The target was the nucleotidyl transferase AbiEii toxin (Type IV TA system) from Phycisphaerae.

Target sequence: MATLSKPELISALTRLGRLAAEAGEHIELLLLGGGAMVLGFSARESTRDVDAVILSPADRAAVRRMIEVVGQERGWPADWMNDGAKGFLIDPQPGNTLLSVAGLTARIPIVEQLLAMKLGAWRDDVDISDARRLLSELRDTREEIWARVARHVAPGRELKAKMAFDDLWDEQHAAD

Starting minibinder sequence: SMTAQERLFIQAERRLAIARRLGLKGIAQQIIDFMARLLQTETDDEANRLYADFSRQVMADLNALQ

All structures and binding outcomes here were predicted computationally, and none was measured in an experiment.

The first variant carried R15V. In helix 1 of the binder, Arg15 had lain against the target's Leu159, Met163 and Asp166, forming a salt bridge with the aspartate. Introducing R15V left predicted affinity about unchanged, so the starting design remained the incumbent. The binder docked differently, with Val15 against target Lys160 and Met163, which suggests that the salt bridge had helped set its orientation.

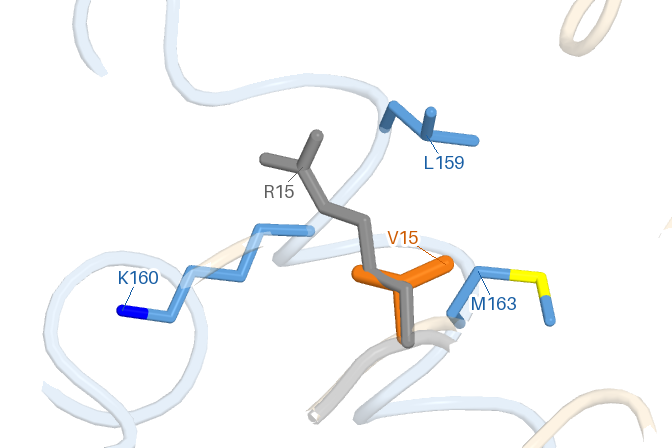
R15V beside target Leu159, Lys160 and Met163, with the old binder overlaid on the new pose (old side chain gray, new one orange, target residues blue). The close-ups each come from a single predicted structure, whose polar contacts are dashed; some don't hold up in repeat predictions, and the text doesn't count them.

Next came A19R+Q66L. Ala19 had only grazed target Leu159, while the terminal Gln66 had hydrogen-bonded to target Arg123 and Arg157. The binder's modelled grip loosened greatly, and no reliable pose emerged. Lost hydrogen bonds or crowding by the new arginine could each have been responsible.

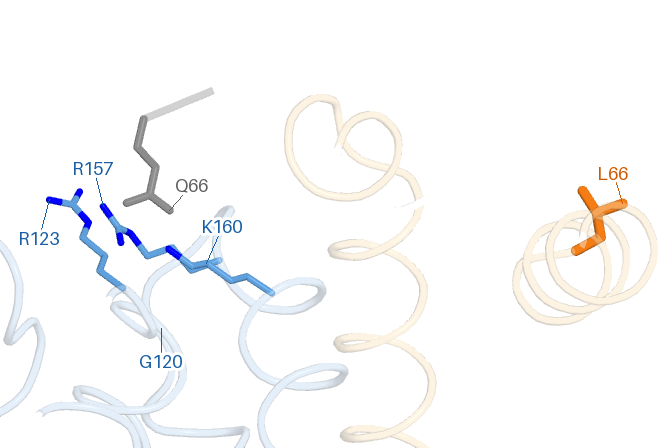
Q66L overlaid on the earlier pose, with target Gly120, Arg123, Arg157 and Lys160.

Y51F+L62F changed helix 3, where Tyr51 had hydrogen-bonded to target Asp167 and Leu62 had rested on target Leu159 and Lys160. Together, the mutations appeared to disfavor predicted binding. The binder could not be placed with confidence, perhaps because position 51 lost its hydroxyl or because a ring fitted poorly at 62.

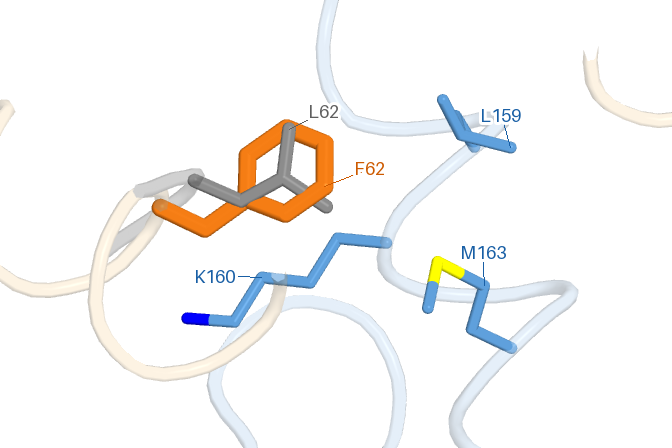
L62F with target Leu159, Lys160 and Met163.

V58A trimmed a helix 3 side chain that touched target Met163. The resulting complex was predicted to be about as tight as the incumbent's, and the mutation was not kept. Ala58 still reached Met163, so a smaller group seemed sufficient, although binder Gln66 lost its hydrogen bond to target Arg123.

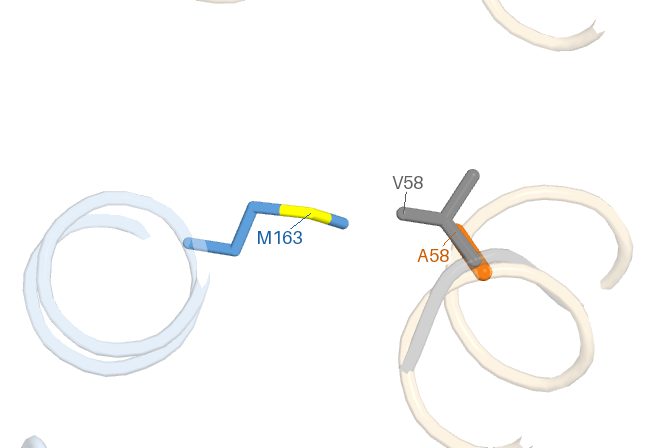
V58A with target Met163.

Q11H+Y51K replaced Gln11, which had leaned on target Asp166 from helix 1, and Tyr51, the partner of target Asp167. Introducing the pair sharply decreased predicted affinity. A lysine near an aspartate might look attractive, but there was no dependable pose to show which mutation did the damage.

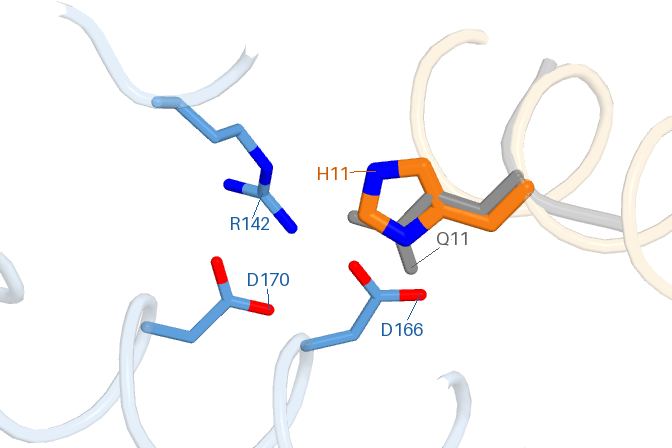
Q11H with target Arg142, Asp166 and Asp170.

R14E reversed a charge in helix 1, where Arg14 had sat close to target Lys162. The binder's computed grip tightened greatly, and this variant became the incumbent. Glu14 lay against Lys162 and formed salt bridges with both it and target Arg142. Turning repulsion into attraction probably outweighed the costs, which included placing Glu14 near target Asp166 and losing the links from binder Arg21 and Gln66 to target Glu158 and Arg123, respectively.

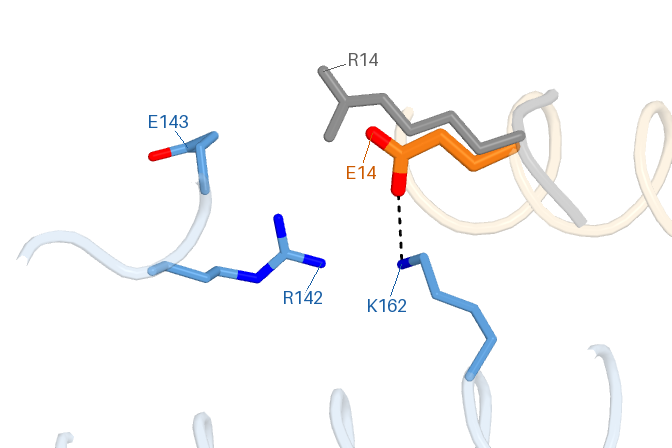
R14E with target Arg142, Glu143 and Lys162.

On that background, M59L+N63R altered helix 3. Met59 had contacted target Lys160 and Met163, and Asn63 had hydrogen-bonded to Lys160. As a pair, the mutations appeared to disfavor binding strongly in the prediction. Leu59 retained only Met163, and Arg63 found no lasting partner. Both positions had let go of Lys160, plausibly because leucine has less reach and arginine shares the lysine's charge.

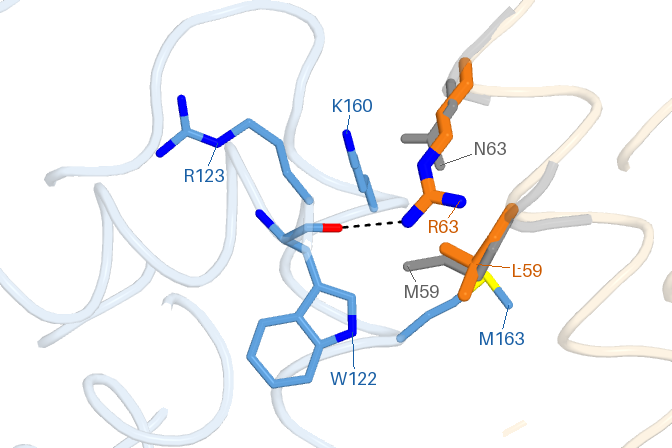
M59L+N63R with target Trp122, Arg123, Lys160 and Met163.

Q40E+A60R put charges on helices 2 and 3, at positions with no stable target contact. The modelled complex was likely no different in strength from the incumbent's, and neither mutation was retained. Binder Gln66 gained a contact with target Arg157, but both new side chains stayed off the interface, which probably explains the small effect.

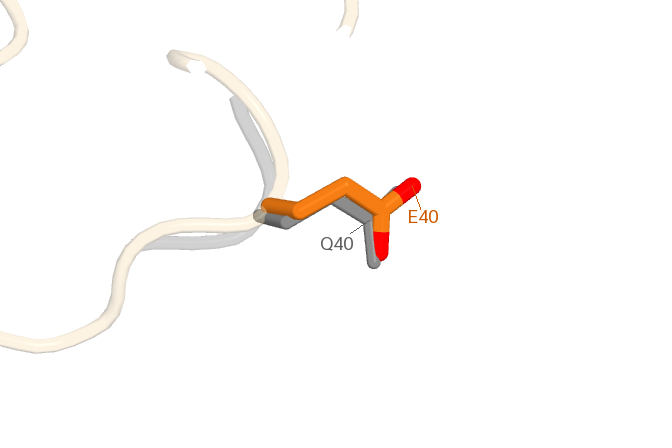
Q40E, with no target residue close enough to draw.

A60K then changed the same noncontacting alanine alone. Introducing it left expected affinity essentially unchanged, and the incumbent stood. Lys60 did not engage the target either, so this position seemed to tolerate a positive charge without profiting from it.

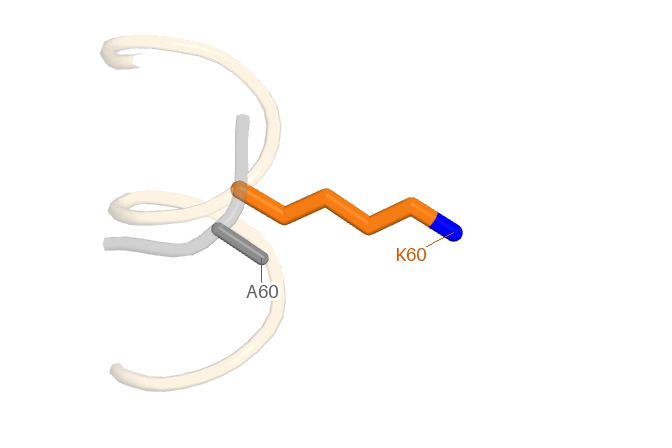
A60K, with no target residue in drawing range.

In R7E+L62Q, the outgoing Arg7 of helix 1 had formed a salt bridge with target Asp170, and Leu62 had covered target Leu159 and Lys160. The predicted grip became far looser, with no trustworthy pose. Glu7 may have repelled Asp170, and a polar Gln62 may have suited the nonpolar contact poorly, but the effects were not separated.

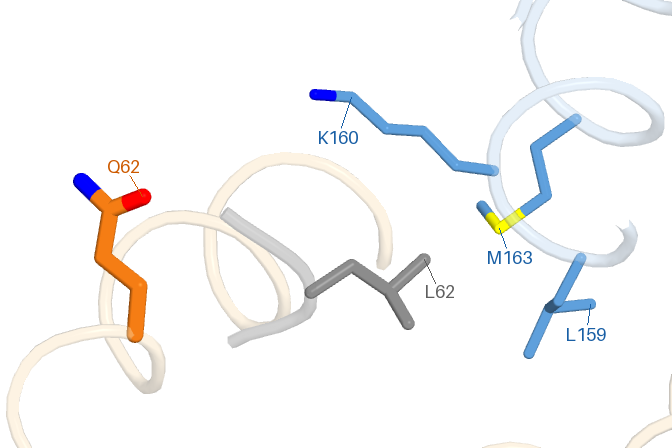
L62Q overlaid on the earlier pose, with target Leu159, Lys160 and Met163.

E42R reversed the charge of a binder loop residue that had no persistent contact with the target. Taken on its own, it appeared to disfavor predicted binding. Arg42 also stayed clear of the target, and binder Gln66 picked up a contact with target Arg157, so the contacts did not explain the decline.

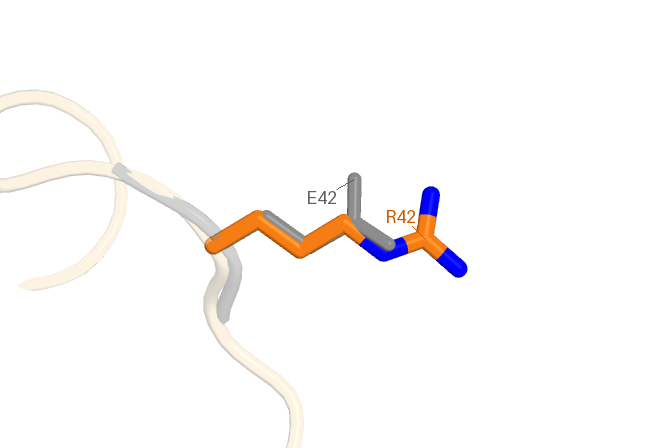
E42R, with no target residue near enough to show.

I32E placed an acid in helix 2, where Ile32 had not consistently touched the target. The complex was computed to be about as tight as the incumbent's, so the mutation was left behind. Glu32 likewise found no partner, and contact between binder Gln66 and target Arg157 again appeared without evident benefit.

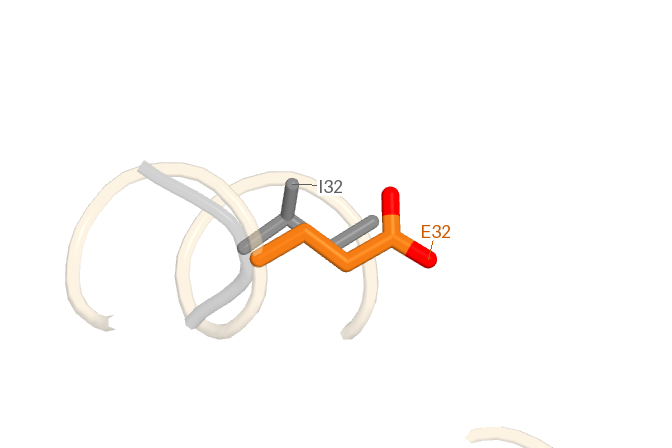
I32E, with no target residue nearby to draw.

R15Q+K25E came next. Arg15 still touched target Leu159 and Met163 and paired with Asp166, whereas Lys25 in helix 2 had no regular partner. Introducing both increased predicted affinity, and they joined R14E in the new incumbent. Gln15 preserved the nonpolar contacts and hydrogen-bonded to Asp166. Binder Gln11 and Ser55 gained hydrogen bonds to target Arg142 and Asp167, respectively, and binder Phe54 settled against target Met163. Meanwhile, binder Tyr51 left Asp167, and binder Arg7 kept only its salt bridge to target Asp170. The smaller glutamine may have let the helices seat better, though a contribution from K25E could not be excluded.

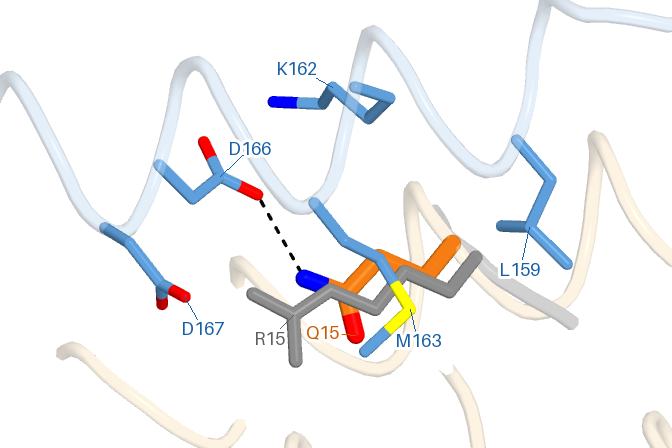
R15Q with target Leu159, Lys162, Met163, Asp166 and Asp167.

The binder was then altered by R7A, at the arginine paired with target Asp170. Its modelled grip loosened greatly, and no convincing pose remained. This single mutation pointed to the salt bridge as an anchor, consistent with the earlier result for R7E+L62Q.

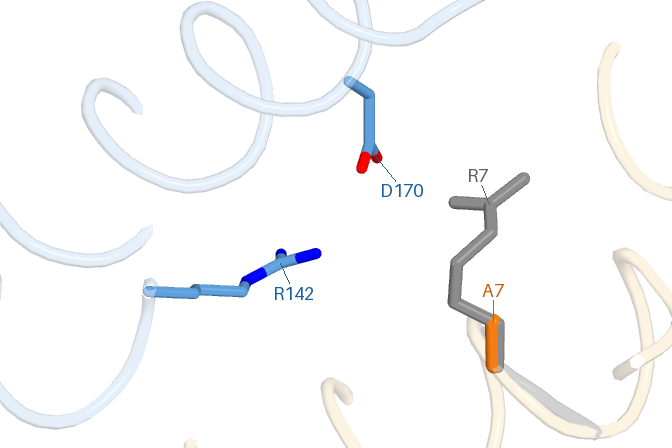
R7A overlaid on the earlier pose, with target Arg142 and Asp170.

E14D shortened the glutamate that lay along target Lys162 and formed a salt bridge with it. By itself, the mutation appeared to disfavor computed binding strongly. The pose changed, and Asp14 made no sustained target contact. Negative charge alone seemed insufficient, and glutamate's extra methylene probably supplied necessary reach and packing.

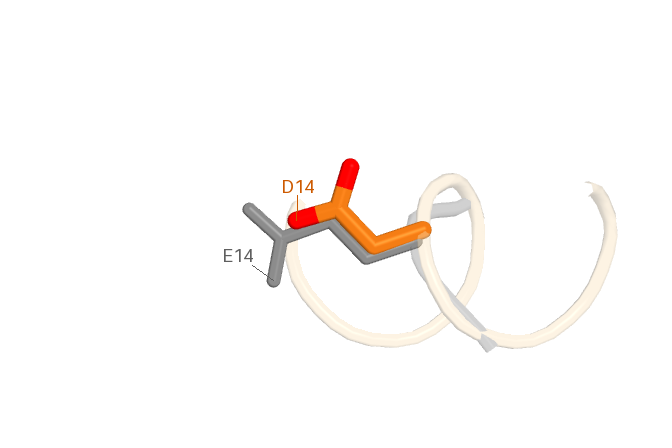
E14D with the old binder overlaid on the new pose and no target residue close enough to draw.

L8Y+L22F put two aromatic rings on helix 1. Leu8 had just brushed target Asp170, and Leu22 had rested against target Glu158. The predicted complex was far looser than the incumbent's. In an altered pose, Tyr8 skimmed target Pro155 and Phe22 met target Met163, suggesting that one or both rings were too bulky for the previous arrangement.

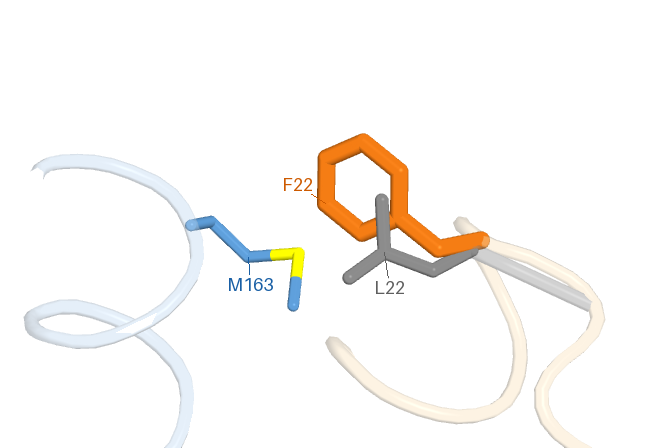
L22F with target Met163, the old binder overlaid on the new pose.

I27R+S55L replaced Ile27 in helix 2, in marginal contact with target Leu159, and Ser55 in helix 3, hydrogen-bonded to target Asp167. Introducing them greatly decreased expected affinity and left the binder's placement uncertain. Leucine's side chain cannot make that hydrogen bond, and arginine may have been unwelcome beside Leu159, so either could have contributed.

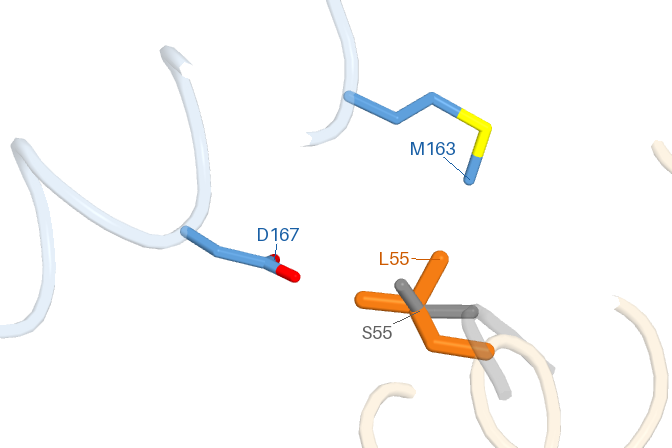
S55L overlaid on the earlier pose, with target Met163 and Asp167.

Q15M exchanged the glutamine that touched target Leu159 and Met163 and hydrogen-bonded to Asp166. The binder's predicted grip became much weaker. Met15 contacted target Leu159, Lys160 and Met163 in a different pose, with no bond to Asp166. Both nonpolar replacements at 15 had thus moved the binder, suggesting that a polar link to Asp166 held it in register, although valine had cost nothing evident in the starting design.

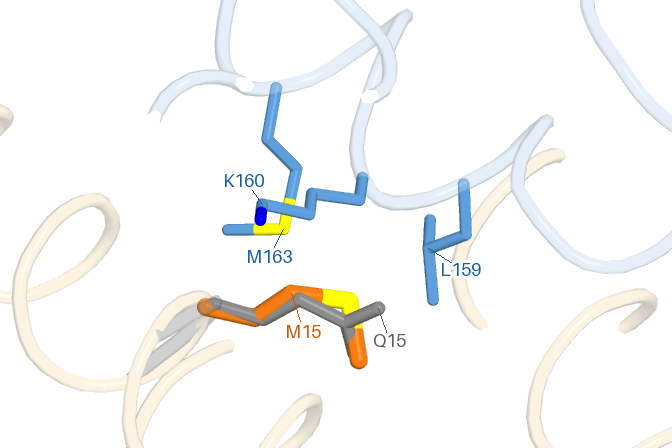
Q15M with target Leu159, Lys160 and Met163, the old binder overlaid on the new pose.

The best design overall was therefore R14E+R15Q+K25E, which had a confidently modelled interface and was predicted to bind far better than the start.

Final sequence: SMTAQERLFIQAEEQLAIARRLGLEGIAQQIIDFMARLLQTETDDEANRLYADFSRQVMADLNALQ

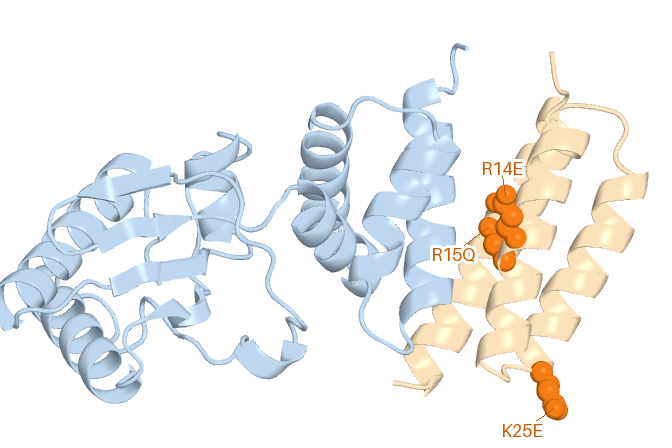
The whole final complex, with the target pale blue, the binder pale orange and the side chains changed by R14E+R15Q+K25E as orange spheres.

For this target, the predictions favored a binder whose helices 1 and 3 covered the nonpolar patch around target Leu159 and Met163 while matching the surrounding charges. The clearest preferences, each supported by single mutations, were arginine at binder position 7 for target Asp170 and glutamate at 14 for target Lys162. At 15, the best design had glutamine, introduced alongside Glu25, which combined packing with a hydrogen bond to target Asp166. Binder Ile18, Leu22, Phe54, Val58, Met59 and Leu62 supplied nonpolar contacts, with alanine tolerated at 58 in the starting design. Binder Gln11 hydrogen-bonded to target Arg142 and Asp170, Ser55 to target Asp167, and Asn63 to target Lys160, though none of these was tested alone.

The predictions argued against alanine at 7, arginine or the shorter aspartate at 14, methionine at 15 and, for unclear reasons, arginine at 42. More tentatively, since the evidence came from paired mutations, they favored keeping methionine at 59, leucines at 8, 22 and 62, and neutral hydrogen-bonding side chains at 11, 55, 63 and 66. Charges added away from the interface at 32, 40 and 60 offered no predicted gain.